A nanobody against a YlmC/YmxH family sporulation protein

The target was a sporulation protein of the YlmC/YmxH family from Bacillaceae, possibly a single domain of it, and the binder was a nanobody of 124 residues.

Target sequence: MRLRDISSREVIDRSHGQKLGTPGALDVVIDETTGSIKEFVFPTSPALPFKKRQKEWSVPWDNIEQIGEDFIIIRS

Starting nanobody: QVQLQESGGGLVQPGGSLRLSCAASGFTFSDYHMSWVRQAPEKGLEWVSTISRSGGEIYYKDSVKGRFTVSRDNAKNTLYLQMNSLKPEDAAQYYCARDEYTSDGWFYDYDYLRGQGTQVTVSS

A model of the two together, with the target as the first chain:
Amino acid sequence: MRLRDISSREVIDRSHGQKLGTPGALDVVIDETTGSIKEFVFPTSPALPFKKRQKEWSVPWDNIEQIGEDFIIIRS
Amino acid sequence: QVQLQESGGGLVQPGGSLRLSCAASGFTFSDYHMSWVRQAPEKGLEWVSTISRSGGEIYYKDSVKGRFTVSRDNAKNTLYLQMNSLKPEDAAQYYCARDEYTSDGWFYDYDYLRGQGTQVTVSS
């Protein structure tokens, strides 16, 4: 499984009942000692008019419930 | 012309059951993921469940998991929602929604192509 392959999947927050959209780009934070994924890093939404794009949003690996064929399911 | 038509709503007592149906026409139903969304008075749209185009992936909002079951029959162009153990907080207008490929972006409200809805009322 490659990050580029899952960056086009739709993110759903099942806790709050929200579809969050497709991230388009996806990064991870890795524990240097173990090589384990600590967090998924999602880009923020597009900036509002006259406002620069916001910071990246990190979701702990434990809050990634499932990476499906067409969906990423999170709990927040 | 794309049409989604929900039916099966009604009045039920707490703990009761209802089965919603959604008839789809005007598009190739089996090409689209489908969702149920709902709206209570003075609230925004809330995502309830999604089923993938083949039926191979199914997801539920936490508060309805175990009580609601989504399914689809691609041969009949129909989406279903079986609702058991209904609670007062489930009362809402329920909409059948086609997932759109043209999302406006990340963290915005999801646009829904949806029908007129069917009302679910749970007596308190």

Residues are numbered sequentially along each chain, not by an antibody convention. All structures and outcomes described here were predicted by computation, and none was measured.

The starting design met the target with its framework and all three complementarity-determining regions (CDRs). Framework W47 lay against target I12, R14, G17 and K19, while D62 formed salt bridges with target R14 and R75. H33 of CDR1 and T50 and Y59 of CDR2 gathered around target F71. In CDR3, D99 paired with target K19, W106 rested on a patch formed by target V11, L20 to P23, F42 and T44, and the backbone of F107 hydrogen-bonded to that of target L20.

1. After T50→I, the binder showed a predicted gain in affinity over the starting design. Threonine at this CDR2 position had touched only target F71, whereas isoleucine reached target I12 as well. A wholly nonpolar side chain probably suited the space between these two hydrophobic residues better than one bearing a hydroxyl. The mutation was carried forward.

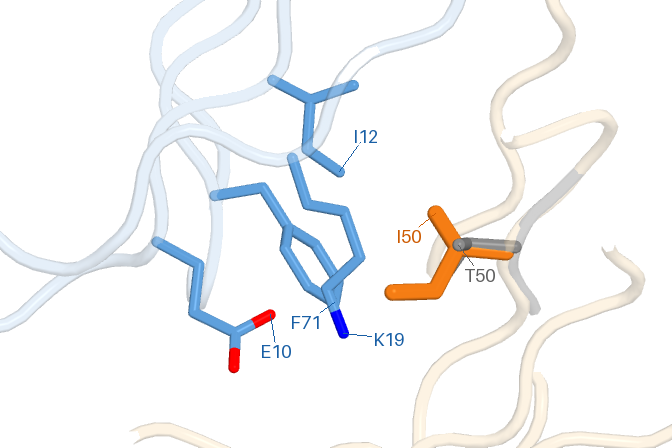
T50→I beside target E10, I12, K19 and F71, with the old side chain in gray, the new one in orange and target residues in blue. In every panel, a dashed line is a polar contact in that particular model; the discussion ignores those that don't recur across predictions.

2. With D109→N, the target was predicted to be held about as tightly as by the best design so far. Neither aspartate nor asparagine made a lasting contact from this CDR3 position, so removing the charge apparently mattered little in this loop. D109 was retained.

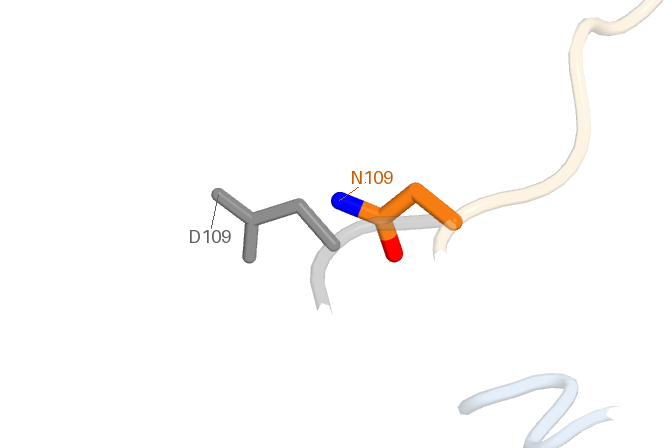
D109→N, with no target residue near enough to be drawn.

3. Swapped into the best design so far, E57→R/Y110→T/Y112→P severely impaired predicted binding. E57 of CDR2 had hydrogen-bonded to the backbone of target E69 and D70, and both CDR3 tyrosines had lain against target K19. Arginine might seem a natural partner for that acidic target loop, but the variant could not be placed reliably on the target. Lost hydrogen bonds, lost packing and a backbone constrained by proline were all possible causes. The set was discarded.

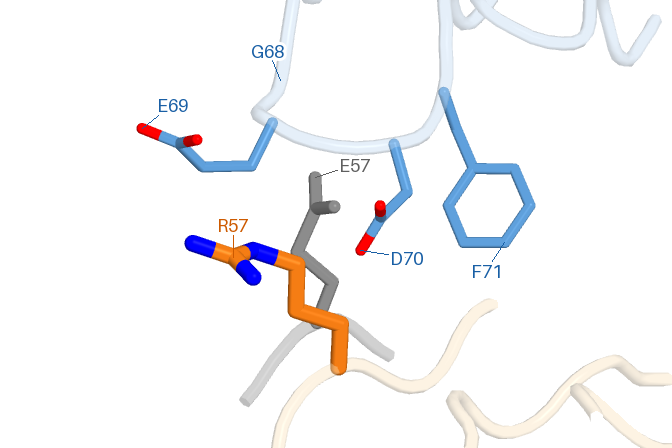
E57→R with target G68, E69, D70 and F71.

4. Modelling of S52→I placed it level with the best design so far. This CDR2 serine had only grazed target D70 and F71, and isoleucine merely brushed F71. Elsewhere, binder H33, Y101 and T102 gained hydrogen bonds while W47, I50 and E57 lost contacts, changes that may have offset one another. Serine stayed.

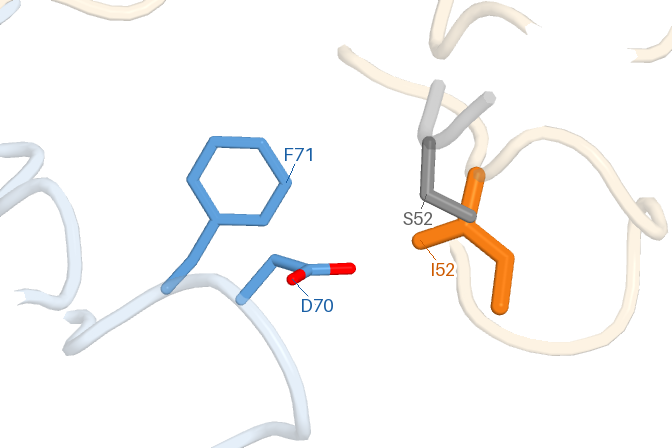
S52→I with target D70 and F71.

5. H33→R brought a predicted loss in affinity relative to the best design so far. The CDR1 histidine had rested on target D70 and F71. Arginine kept the F71 contact and formed a salt bridge with target E10, but also brought its positive charge close to target K19. That repulsion, together with packing lost by binder W47, I50 and E57, may have outweighed the salt bridge and the new hydrogen bonds in CDR3. Histidine was kept.

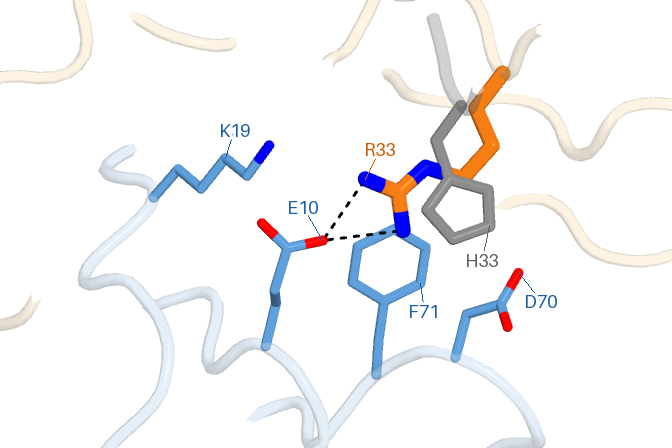
H33→R among target E10, K19, D70 and F71.

6. With D111→W in place, the target was expected to be held more tightly. The CDR3 aspartate had made no persistent contact, whereas tryptophan lay against target K19, which binder W47 no longer touched. A lysine offers a long hydrocarbon stem as well as a charge, and an aromatic ring can suit both. Binder E100, Y101 and T102 also gained hydrogen bonds, but these had appeared in trial 5 too, so the new packing was the likelier source of the gain. The mutation was adopted.

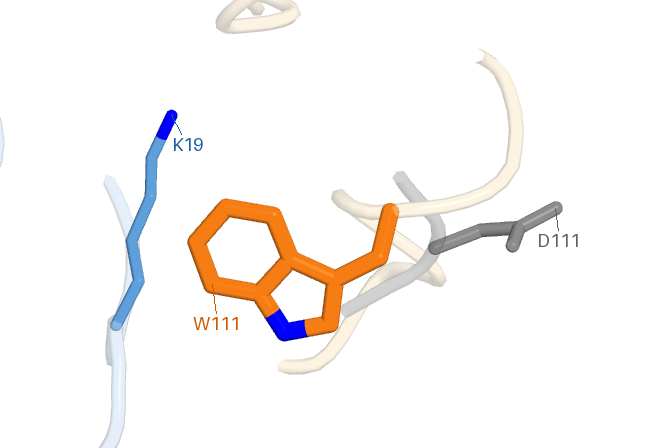
D111→W beside target K19.

7. Introduced into the best design so far, W106→G weakened predicted binding. The tryptophan had covered target V11, L20 to P23, F42 to T44 and W57, and had hydrogen-bonded to the backbone of P43. Glycine only skimmed the edge of this patch, and binder G105 lost its backbone bond to target T22. Leaving so much nonpolar surface uncovered was the probable cost, and the mutation was dropped.

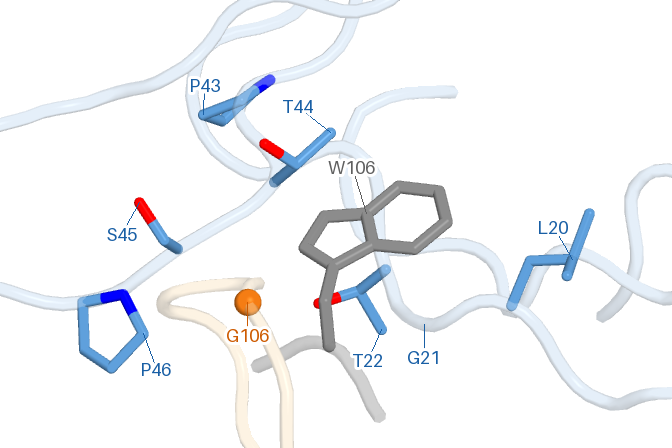
W106→G with target L20 to T22 and P43 to P46.

8. Computed against the target, W106→Y fell far below the best design so far. Although aromatic, tyrosine did not take over the tryptophan's seat and made only glancing contact with target T22, T44 and R53. Binder G105 again lost its bond, and new packing of binder F107 on target L20 and P46 did not compensate. The hydroxyl may have been unwelcome in the nonpolar patch, though the contacts did not explain why tyrosine fared worse than glycine. W106 remained.

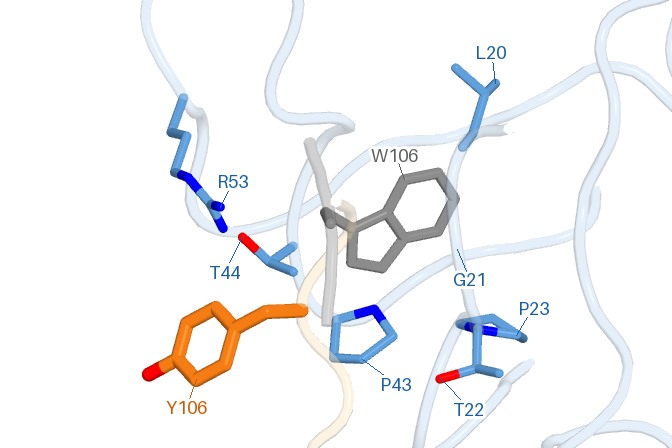
W106→Y with target L20 to P23, P43, T44 and R53.

9. After G105→A/W106→F/F107→G/D109→N, the binder gained predicted affinity over the best design so far. Phenylalanine occupied most of the tryptophan's patch, and its backbone bonded to target R53. G107 kept the backbone bond to target L20 and added one to A47. N109 lay against target Q18 and bonded to the backbone of K19, while the unchanged binder Y108 newly engaged target A47 and R53. In exchange, binder positions 102 and 105 lost their bonds to target T22, and Y101 and Y110 lost packing. CDR3 appeared to have settled differently, perhaps helped by glycine's flexibility, but this trial alone could credit no single mutation. All four were carried forward.

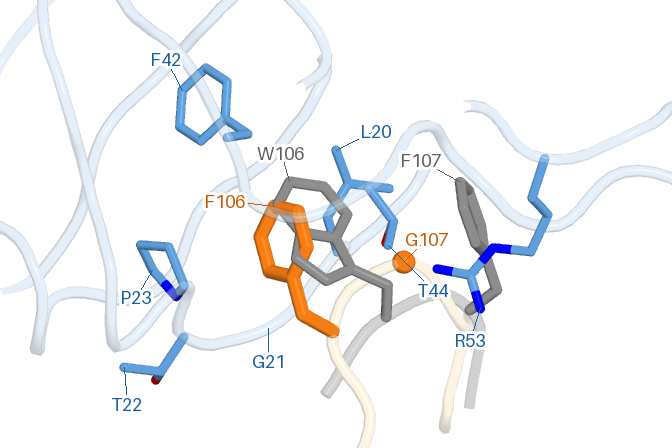
W106→F/F107→G with target L20 to P23, F42, T44 and R53.

10. With G56→S, the modelled hold on the target was essentially unchanged. Neither residue at this CDR2 position engaged the target steadily. Binder K61 gained a contact with target H16 and binder T102 recovered its bond to target T22, without evident benefit. Glycine was retained.

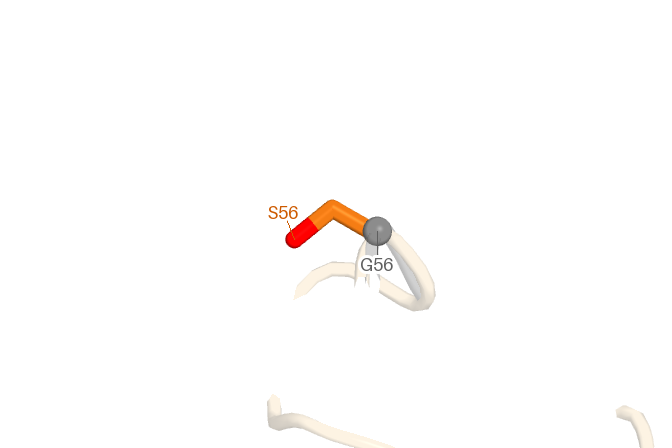
G56→S, with no target residue close enough to show.

11. Placed in the best design so far, Y59→N/D99→L/E100→D greatly impaired predicted binding. In CDR2, asparagine hydrogen-bonded to target E65 and Q66 but gave up the tyrosine's contact with F71. In CDR3, leucine still touched target K19 but could not replace the salt bridge, while D100 preserved the backbone bond to that lysine. Binder W47 also lost its packing on target I12 and its backbone bond to G17. The missing aromatic contact and charge pair were plausible causes, though their shares could not be separated. None of the mutations was kept.

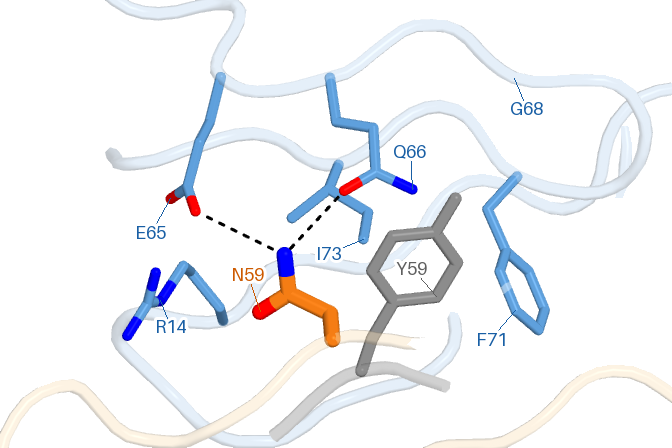
Y59→N with target R14, E65, Q66, G68, F71 and I73.

12. Modelling put the reversal N109→D far below the best design so far. Aspartate lost both of the asparagine's contacts, with target Q18 and the K19 backbone, and binder G107 and Y108 let go of target A47. An amide can donate a hydrogen bond where a carboxylate cannot, and that bond probably helped secure the loop. Since the same two residues had been interchangeable in trial 2, the value of asparagine evidently depended on the surrounding CDR3 mutations. N109 stayed.

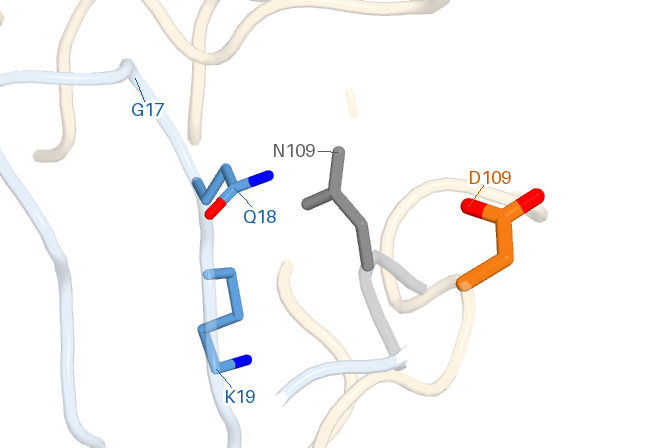
N109→D beside target G17, Q18 and K19.

13. F106→L/G107→V/N109→R produced a large loss in predicted affinity relative to the best design so far. The replaced residues had covered the nonpolar patch and bonded to the backbone of target K19, L20 and A47. No dependable bound arrangement emerged, so there were no new contacts to interpret. Removing the ring, stiffening the glycine position and replacing the amide could each have disturbed CDR3. The set was rejected.

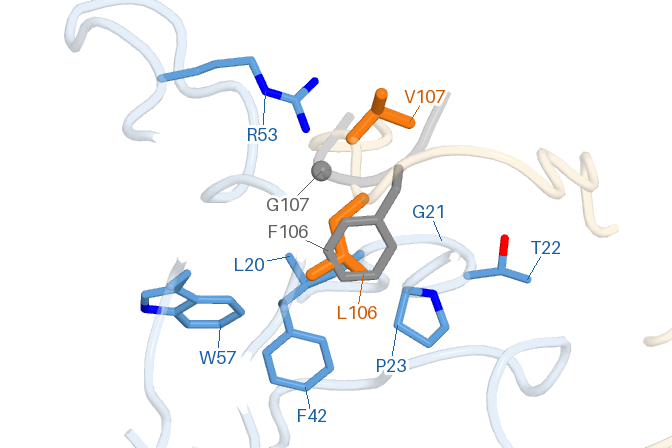
F106→L/G107→V with target L20 to P23, F42, R53 and W57.

14. With G55→S/A105→G/Y110→E, the target was predicted to be held more tightly. Position 55 in CDR2 remained out of steady contact, position 105 still only grazed target L20, and glutamate gave up the tyrosine's faint touch on target K19. Binder E57 no longer sat close to the like charge of target E69, which may have helped, but the contacts offered no clear explanation. All three mutations were carried forward.

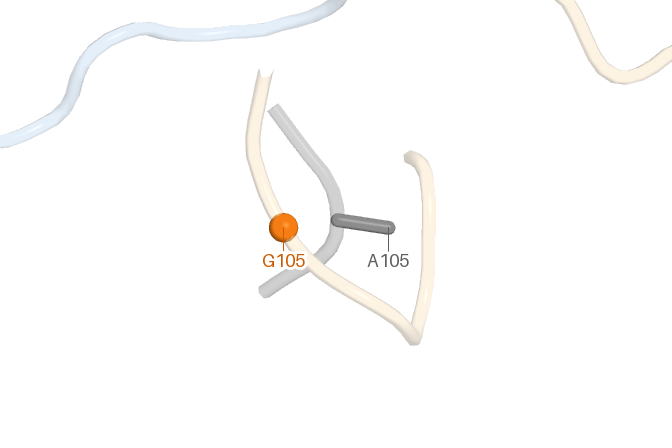
A105→G, with no target residue within drawing range.

15. Swapped into the best design so far, F106→R sharply reduced predicted binding. Phenylalanine had covered target V11, L20 to P23 and F42 to T44, whereas arginine found no stable contact. Binder G107 also lost its backbone bonds to target L20 and A47. The patch presumably could not accommodate a charged group, and the adjoining backbone came away with it. Phenylalanine was kept.

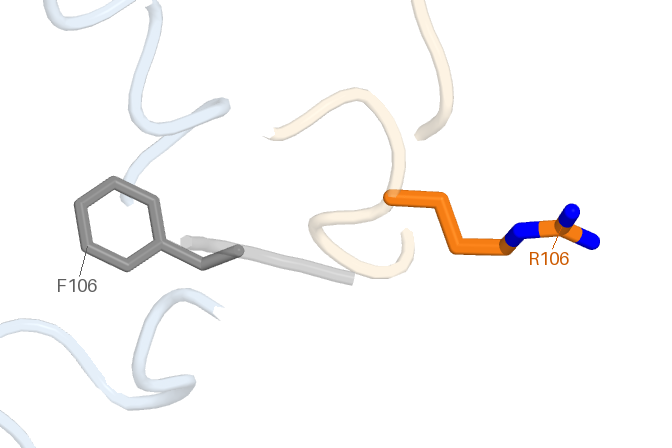
F106→R, with the old binder laid onto the new pose and no target residue near enough to be drawn.

16. The calculation for I50→V placed it level with the best design so far. Valine touched target I12 and F71 just as isoleucine had. Because valine is close to threonine in size, this suggested that the gain in trial 1 owed more to nonpolar character than to length. Isoleucine remained.

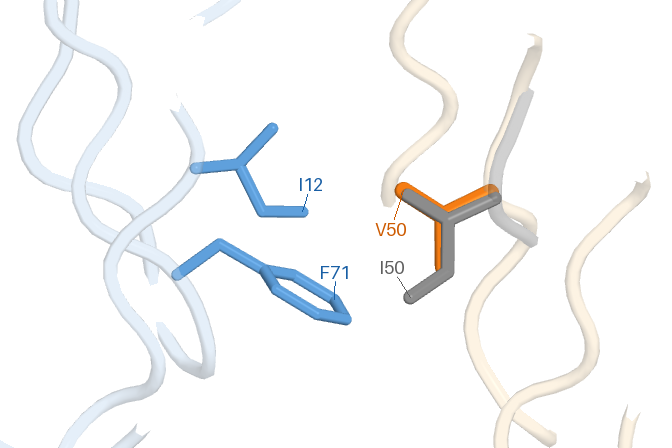
I50→V with target I12 and F71.

17. After I50→T/F106→Y/G107→F/N109→D, predicted affinity fell far below that of the best design so far. The variant had no reliable placement on the target, so the fate of the CDR2 packing and CDR3 hydrogen bonds could not be followed. T50, Y106 and D109 had each been the poorer choice in an earlier comparison, but their separate effects here, and that of F107, were unknown. The set was not adopted.

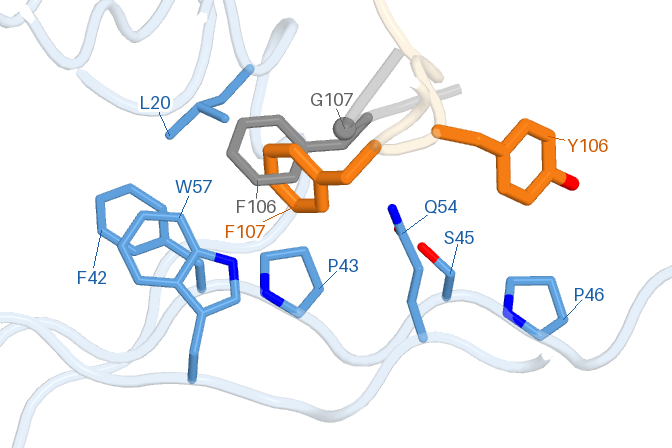
F106→Y/G107→F with target L20, F42, P43, S45, P46, Q54 and W57.

The best design overall was that of trial 14, which differed from the start by T50→I/G55→S/W106→F/F107→G/D109→N/Y110→E/D111→W. It was predicted to bind far better than the starting nanobody, and its interface was modelled with confidence.

Final nanobody: QVQLQESGGGLVQPGGSLRLSCAASGFTFSDYHMSWVRQAPEKGLEWVSIISRSSGEIYYKDSVKGRFTVSRDNAKNTLYLQMNSLKPEDAAQYYCARDEYTSDGFGYNEWYLRGQGTQVTVSS

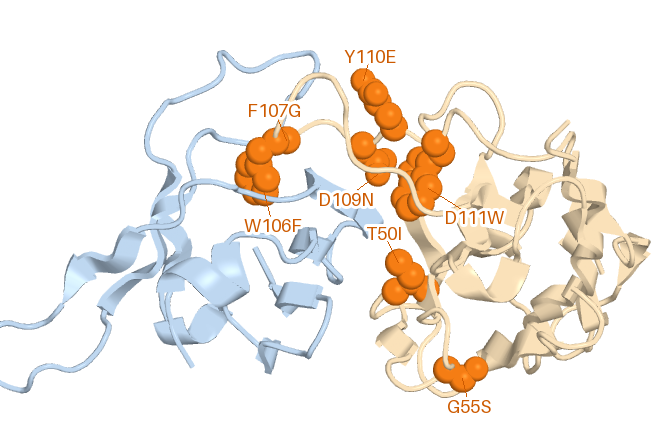
The whole final complex, with the target in pale blue, the binder in pale orange and the side chains that differ from the start as orange spheres.

For this target, the predictions favored a nonpolar aromatic ring at binder position 106, covering the patch around target V11, L20, P23 and F42. Tryptophan served in the original loop, and phenylalanine in the remodelled one, where it was accompanied by G107, Y108 and a much-needed amide at N109. Around target K19, the favored arrangement combined an acid at binder position 99 with tryptophan at 111. Target I12 and F71 were best met by isoleucine or valine at position 50, with binder H33 and Y59 also on F71. Framework W47 and D62 completed the interface, although neither was varied.

The predictions argued against glycine, tyrosine or arginine at binder position 106, aspartate at 109 in the remodelled loop, and arginine at 33, where a salt bridge came with a neighboring like charge. They also disfavored the combined mutations that removed E57, Y110 and Y112, or Y59, D99 and E100. Single mutations at the peripheral positions 52 and 56 made little predicted difference.